# Minibinder design against a Selenomonas AP2 domain protein

The target is an AP2 domain protein from Selenomonas, possibly a single domain of it.

Target sequence: MMYEDEVGTVYYVAPDGKSAKGRLRYSVYYADQGQTPEVLIGAYPTKKDALDRLEAWARLYDWQRIE

Starting binder: GELVDLEVRDADGRPLPPEDVPDDLTIDNGDYTRVRVVAVEGDRALYAIELVYEHDGRRLHARAHLWLTPRQARFYDPPAFAELRRIIAAQ

All structures and binding outcomes here are computed predictions, not measurements.

## The two helices and the loop beside target Y44

The first step makes I87S/I88A in helix 2 of the starting binder, which is the reference until a design improves on it. I87 rests on target A56 and R59, and I88 on target D52, R53 and A56. After I87S/I88A, the binder is predicted to bind more loosely. S87 has no steady contact and A88 only grazes target R53, so the smaller side chains probably give up useful packing.

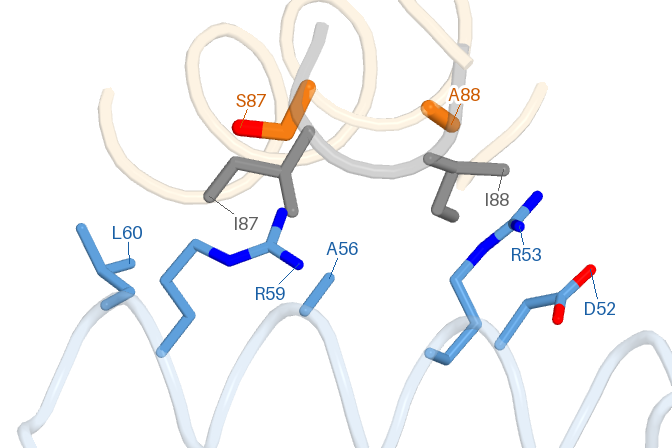
I87S/I88A near target R53, A56 and R59, with old side chains gray, new ones orange and target residues blue. Only one of the repeated predictions is pictured each time, with dashes for its possible hydrogen bonds; the description keeps to bonds found in a majority of the models.

F75I changes a helix 1 residue that sits among target L40, W57, Y61 and W63. After this mutation, the predicted affinity is lower. I75 adds backbone hydrogen bonds to target W57 and Y61 but no longer packs against Y61, and helix 2 loses contacts with target A56 and W57. A branched chain seems to fit this aromatic pocket less well than a flat ring.

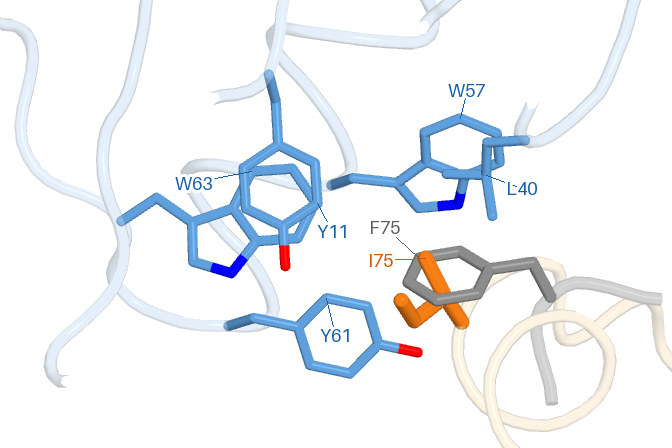
F75I among target L40, W57, Y61 and W63.

Binder loop residue T26 lies against target Y44. If T26R is made, binding is expected to be far poorer. The binder can no longer be placed reliably, so any reason is tentative: arginine may be too long here, or repelled by nearby target R53.

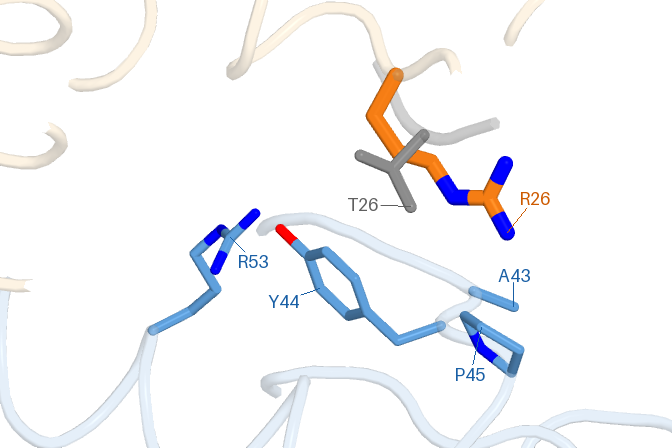
T26R beside target Y44 and R53.

The next step is D28E/Y76P. Loop residue D28 hydrogen-bonds to target Y44 and forms a salt bridge with target R53, while Y76 in helix 1 touches target I41. Following both mutations, the binder is expected to bind much less tightly. No dependable complex emerges. Proline may distort the helix and glutamate may overreach its partners, but the effects cannot be separated.

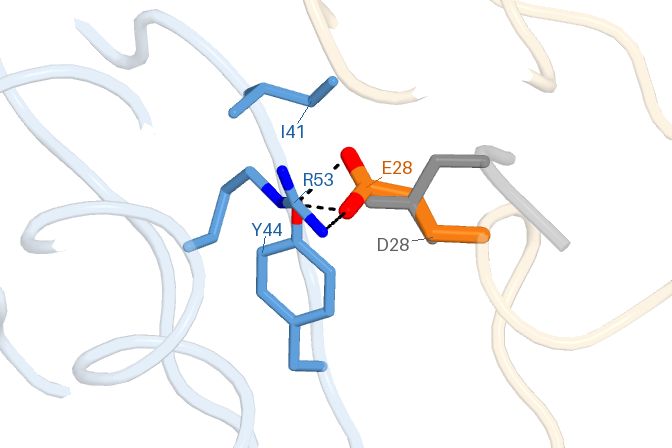
D28E near target I41, Y44 and R53.

L84Y replaces a helix 2 leucine that nestles against target A56 and W57. After L84Y, the binder is predicted to hold the target more loosely. Y84 finds no lasting contact, binder F81 loses target W57, and binder I88 loses target R53. The larger ring probably pushes the helix out of position.

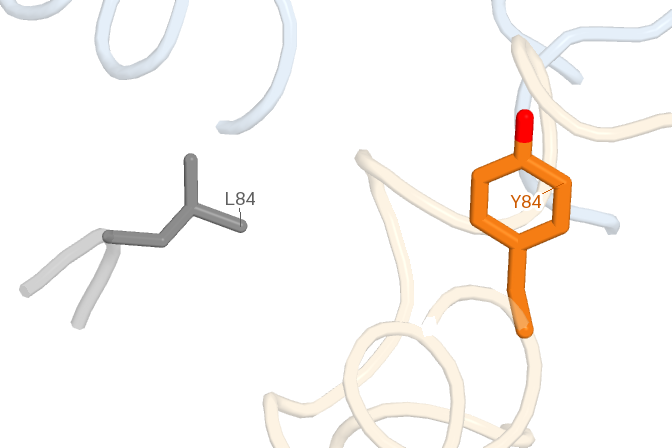
L84Y, with the old binder overlaid on the new pose.

F75L/Y76F alters two helix 1 neighbors, F75 in the target's aromatic pocket and Y76 against target I41. After this step, the modeled affinity is far lower. The bound arrangement is uncertain, and losing either the ring at 75 or the hydroxyl at 76 could contribute.

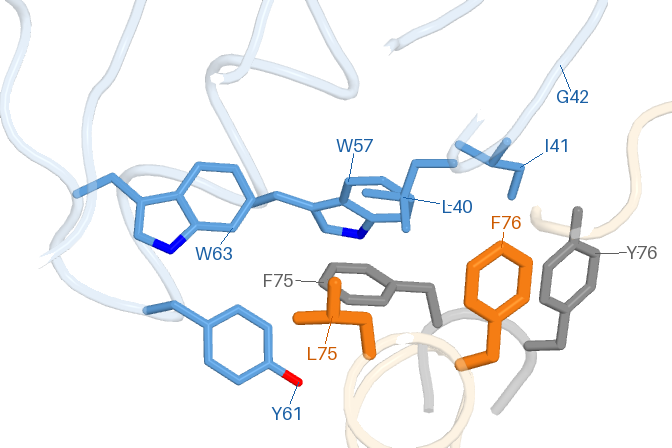
F75L/Y76F near target L40, I41, W57 and W63.

Binder loop residue I27 leans on target I41. If I27Q is made, binding is expected to be much poorer. The model finds no convincing placement, plausibly because a polar amide is a poor partner for isoleucine's hydrocarbon side chain.

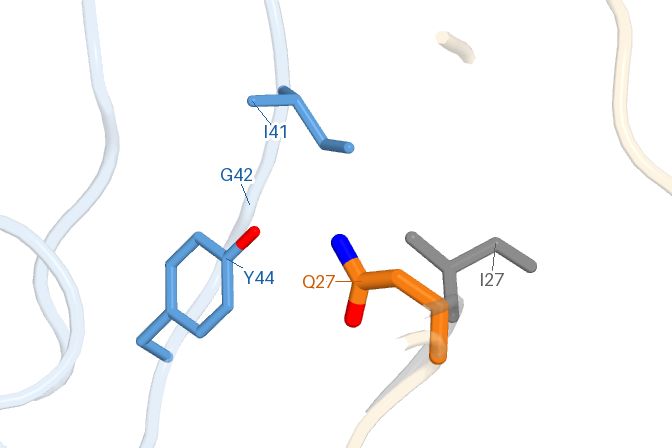
I27Q near target I41 and Y44.

I27V shortens that same partner of target I41 by one carbon. Following I27V, the binder is predicted to bind about as tightly as the reference, which is still the starting design. V27 keeps the contact, and binder L84 and I87 now reach target L60. Hydrophobic character appears to matter more here than exact length.

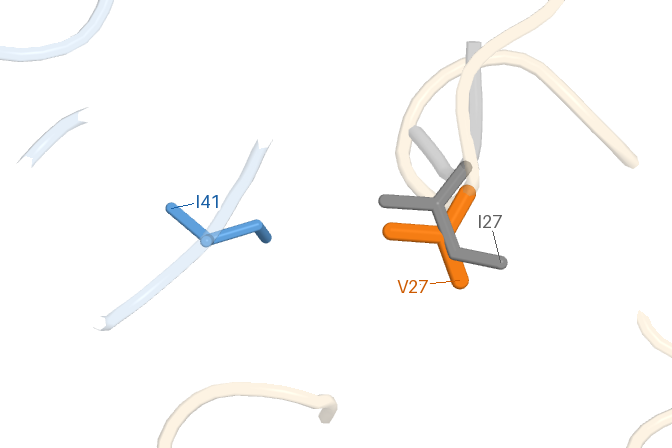
I27V beside target I41.

In D23Q/L84W, the original loop aspartate forms a salt bridge with target R23, and the leucine meets target A56 and W57. After these mutations, the binder is expected to bind far more loosely. There is no trustworthy pose to inspect. Crowding by tryptophan would agree with L84Y, though the lost charge may also count.

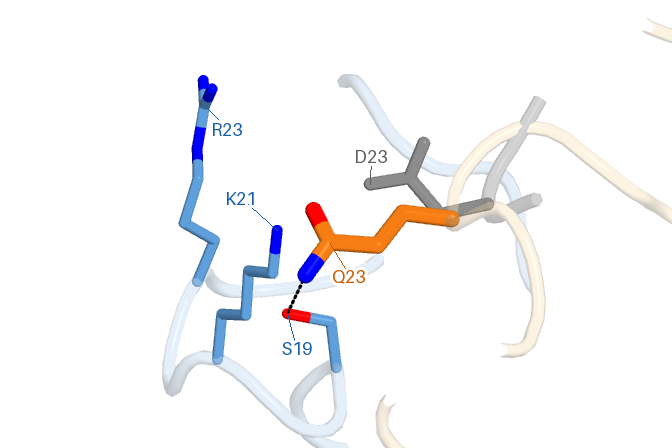
D23Q near target S19, K21 and R23.

## The N-terminus and helix 2

G1M/F81L changes the binder's first residue, whose backbone hydrogen-bonds to that of target V39, and a helix 2 ring touching target I41 and W57. After G1M/F81L, the predicted affinity is much higher, and this design becomes the reference. M1 keeps the hydrogen bond and also packs against V39, while L81 retains only W57. Binder I87 gains target L60, and binder D23 loses its salt bridge. Extra hydrophobic burial at the terminus or a better seated helix 2 could explain the gain, but neither mutation is tested alone.

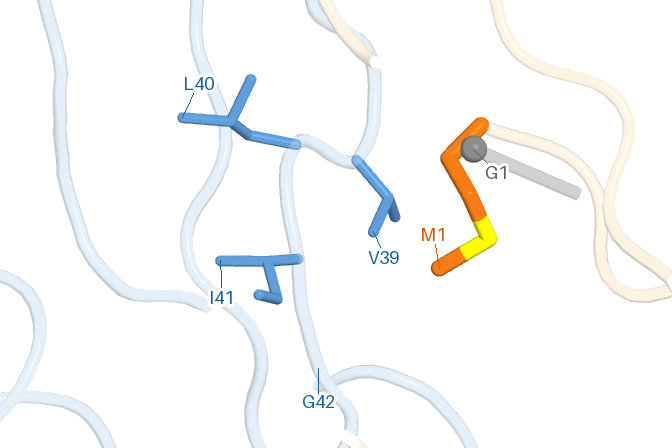
G1M beside target V39, L40 and I41.

Binder loop residue E19 only brushes target A20, whereas L84 sits on target A56 and W57. If E19S/L84K is made, binding is predicted to be far poorer. S19 makes no stable contact. K84 packs against target R53 and W57, bringing two positive charges close together. That repulsion is a plausible cause, although E19S may share in the loss.

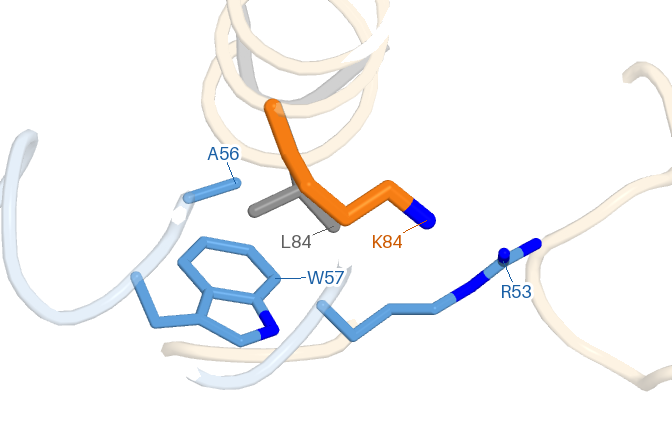
L84K near target R53, A56 and W57.

D28E/I88L lengthens the loop acid that engages target Y44 and R53, and reshapes the helix 2 residue on target R53 and A56. Following this step, the binder is expected to bind less tightly. E28 keeps the salt bridge but loses the hydrogen bond to Y44, and binder I27 comes off target I41. L88 adds target D52 to its contacts. The longer acid may displace the loop, though its effect is not isolated.

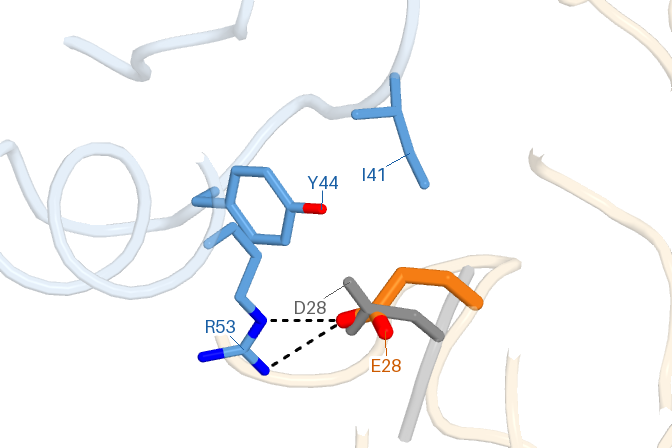
D28E with target I41, Y44 and R53.

## Helix 1 and the rim of the aromatic pocket

Y76F removes a hydroxyl that, in the reference, hydrogen-bonds to the backbone of target L40, while the ring touches target I41. After Y76F, the binder is predicted to bind more loosely. F76 still meets I41, which points to the missing hydrogen bond as the cost.

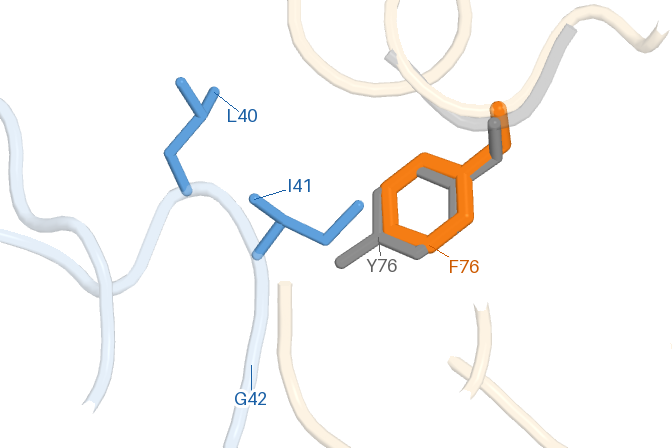
Y76F beside target L40 and I41.

Q72A/F75L changes the pocket residue F75 together with Q72, which hydrogen-bonds from helix 1 to target Y30 and E38. After this pair, the computed affinity is far lower. No reliable binding mode is found. Alanine cannot make those side-chain bonds, and leucine may underfill the pocket.

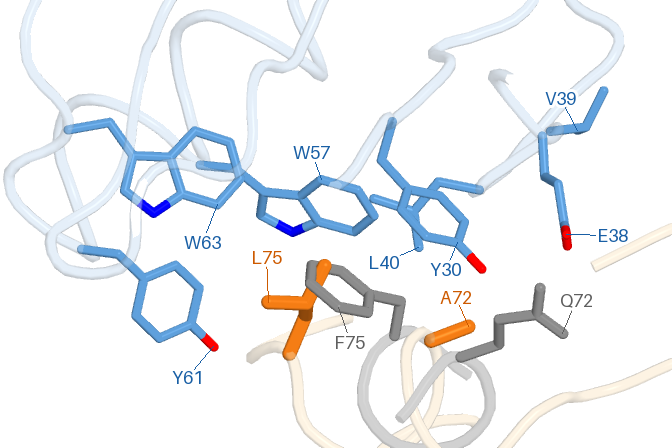
Q72A/F75L near target Y30, E38, W57 and Y61.

R71 in helix 1 hydrogen-bonds to target T9, lies on target Y30 and forms a salt bridge with target D32. If R71F is made, binding is expected to be better, and the mutation joins G1M/F81L in the reference. F71 gives up the polar bonds and packs against target Y11, Y30 and L40. Covering this hydrophobic patch is probably worth more than polar bonds that must compete with water.

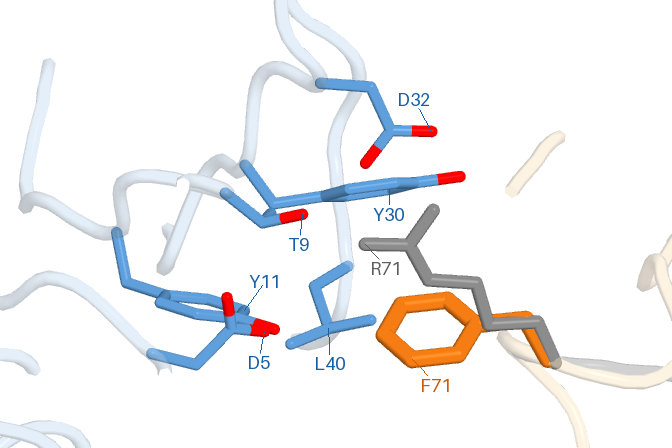
R71F among target T9, Y11, Y30, D32 and L40.

F75L, now on its own, replaces the ring held by target L40, W57, Y61 and W63. Following F75L, the binder is predicted to bind much less tightly. Its position on the target is unresolved. Together with F75I, this suggests that the pocket needs the size and flatness of a ring as well as hydrophobicity. F75L could also account for the losses in both earlier pairs containing it.

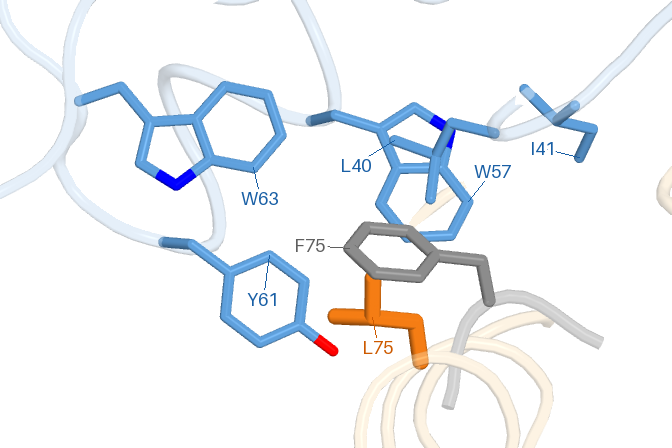
F75L among target L40, W57, Y61 and W63.

E83A trims a helix 2 glutamate that touches target L60. After E83A, the binder is expected to bind about as before, and the reference keeps E83. A83 still reaches L60, so the acid group appears to add little.

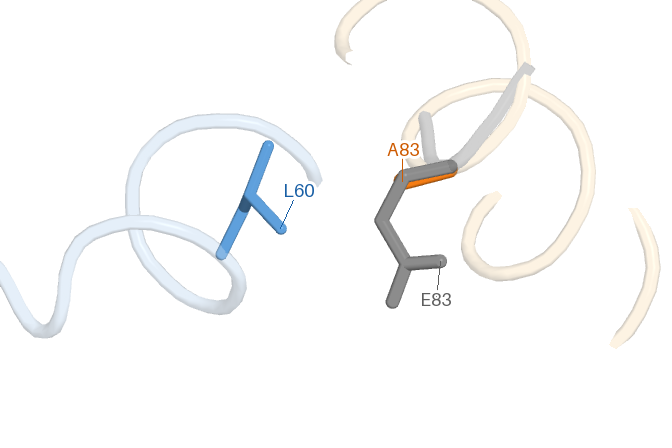
E83A beside target L60.

D28E/R74A changes the loop's partner for target Y44 and R53, along with a helix 1 arginine that just skims target Y61. After this step, the predicted affinity is much lower. The complex is too uncertain for contacts to explain why. Every design with D28E fares worse, but each carries a second mutation.

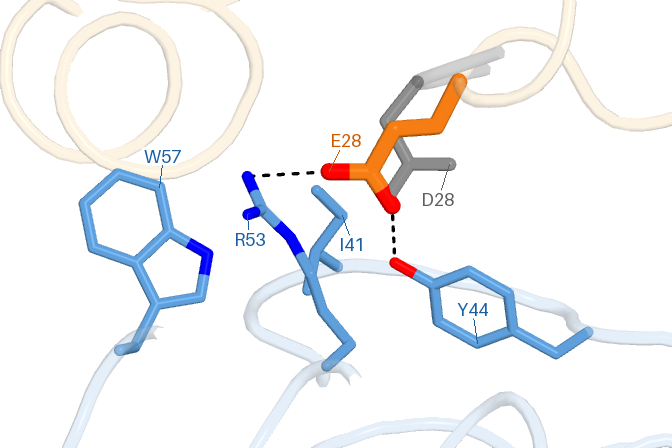
D28E near target Y44, R53 and W57.

Q72L/R74F puts hydrophobic side chains where Q72 bonds to target Y30 and E38 and R74 lightly touches target Y61. If both mutations are made, binding is predicted to be far poorer. The model settles on no clear pose. Losing the glutamine's hydrogen bonds is one possible cause, and the added ring at 74 another.

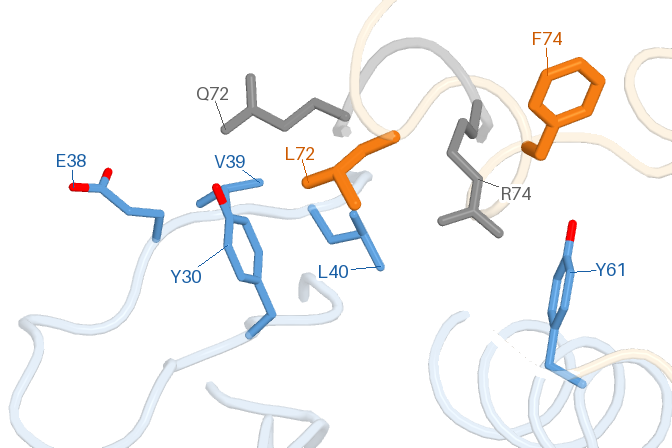
Q72L/R74F near target Y30, E38 and Y61.

## The whole interface

The best design carries G1M/R71F/F81L. It is predicted to bind far more tightly than the starting binder, through a confidently modeled interface.

Final binder: MELVDLEVRDADGRPLPPEDVPDDLTIDNGDYTRVRVVAVEGDRALYAIELVYEHDGRRLHARAHLWLTPFQARFYDPPALAELRRIIAAQ

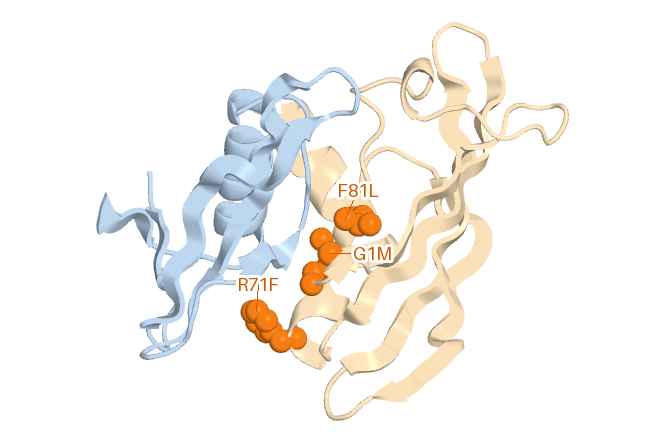
The final complex, with the target pale blue, the binder pale orange and the G1M/R71F/F81L side chains as orange spheres.

The predictions favor a helix 1 with two aromatic anchors: F75 in the pocket of target L40, W57, Y61 and W63, and F71 on target Y11, Y30 and L40. Aliphatic replacements at 75 fare badly. Beside the anchors, the predictions favor keeping the Y76 hydroxyl for the backbone of target L40 and, on evidence from paired mutations only, Q72 for target Y30 and E38.

On helix 2, the favored surface has medium-sized aliphatic residues, L81, L84, I87 and I88, along the target helix that bears A56, W57 and L60. The support for L81 is shared with M1, which covers target V39. Binder position 83 tolerates alanine, but large rings or a positive charge at 84 are best avoided, as is shrinking 87 and 88 together.

In the binder loop, the predictions favor threonine over arginine at 26 against target Y44, isoleucine or valine over glutamine at 27 against target I41, and probably the short aspartate at 28, which bonds to both target Y44 and R53.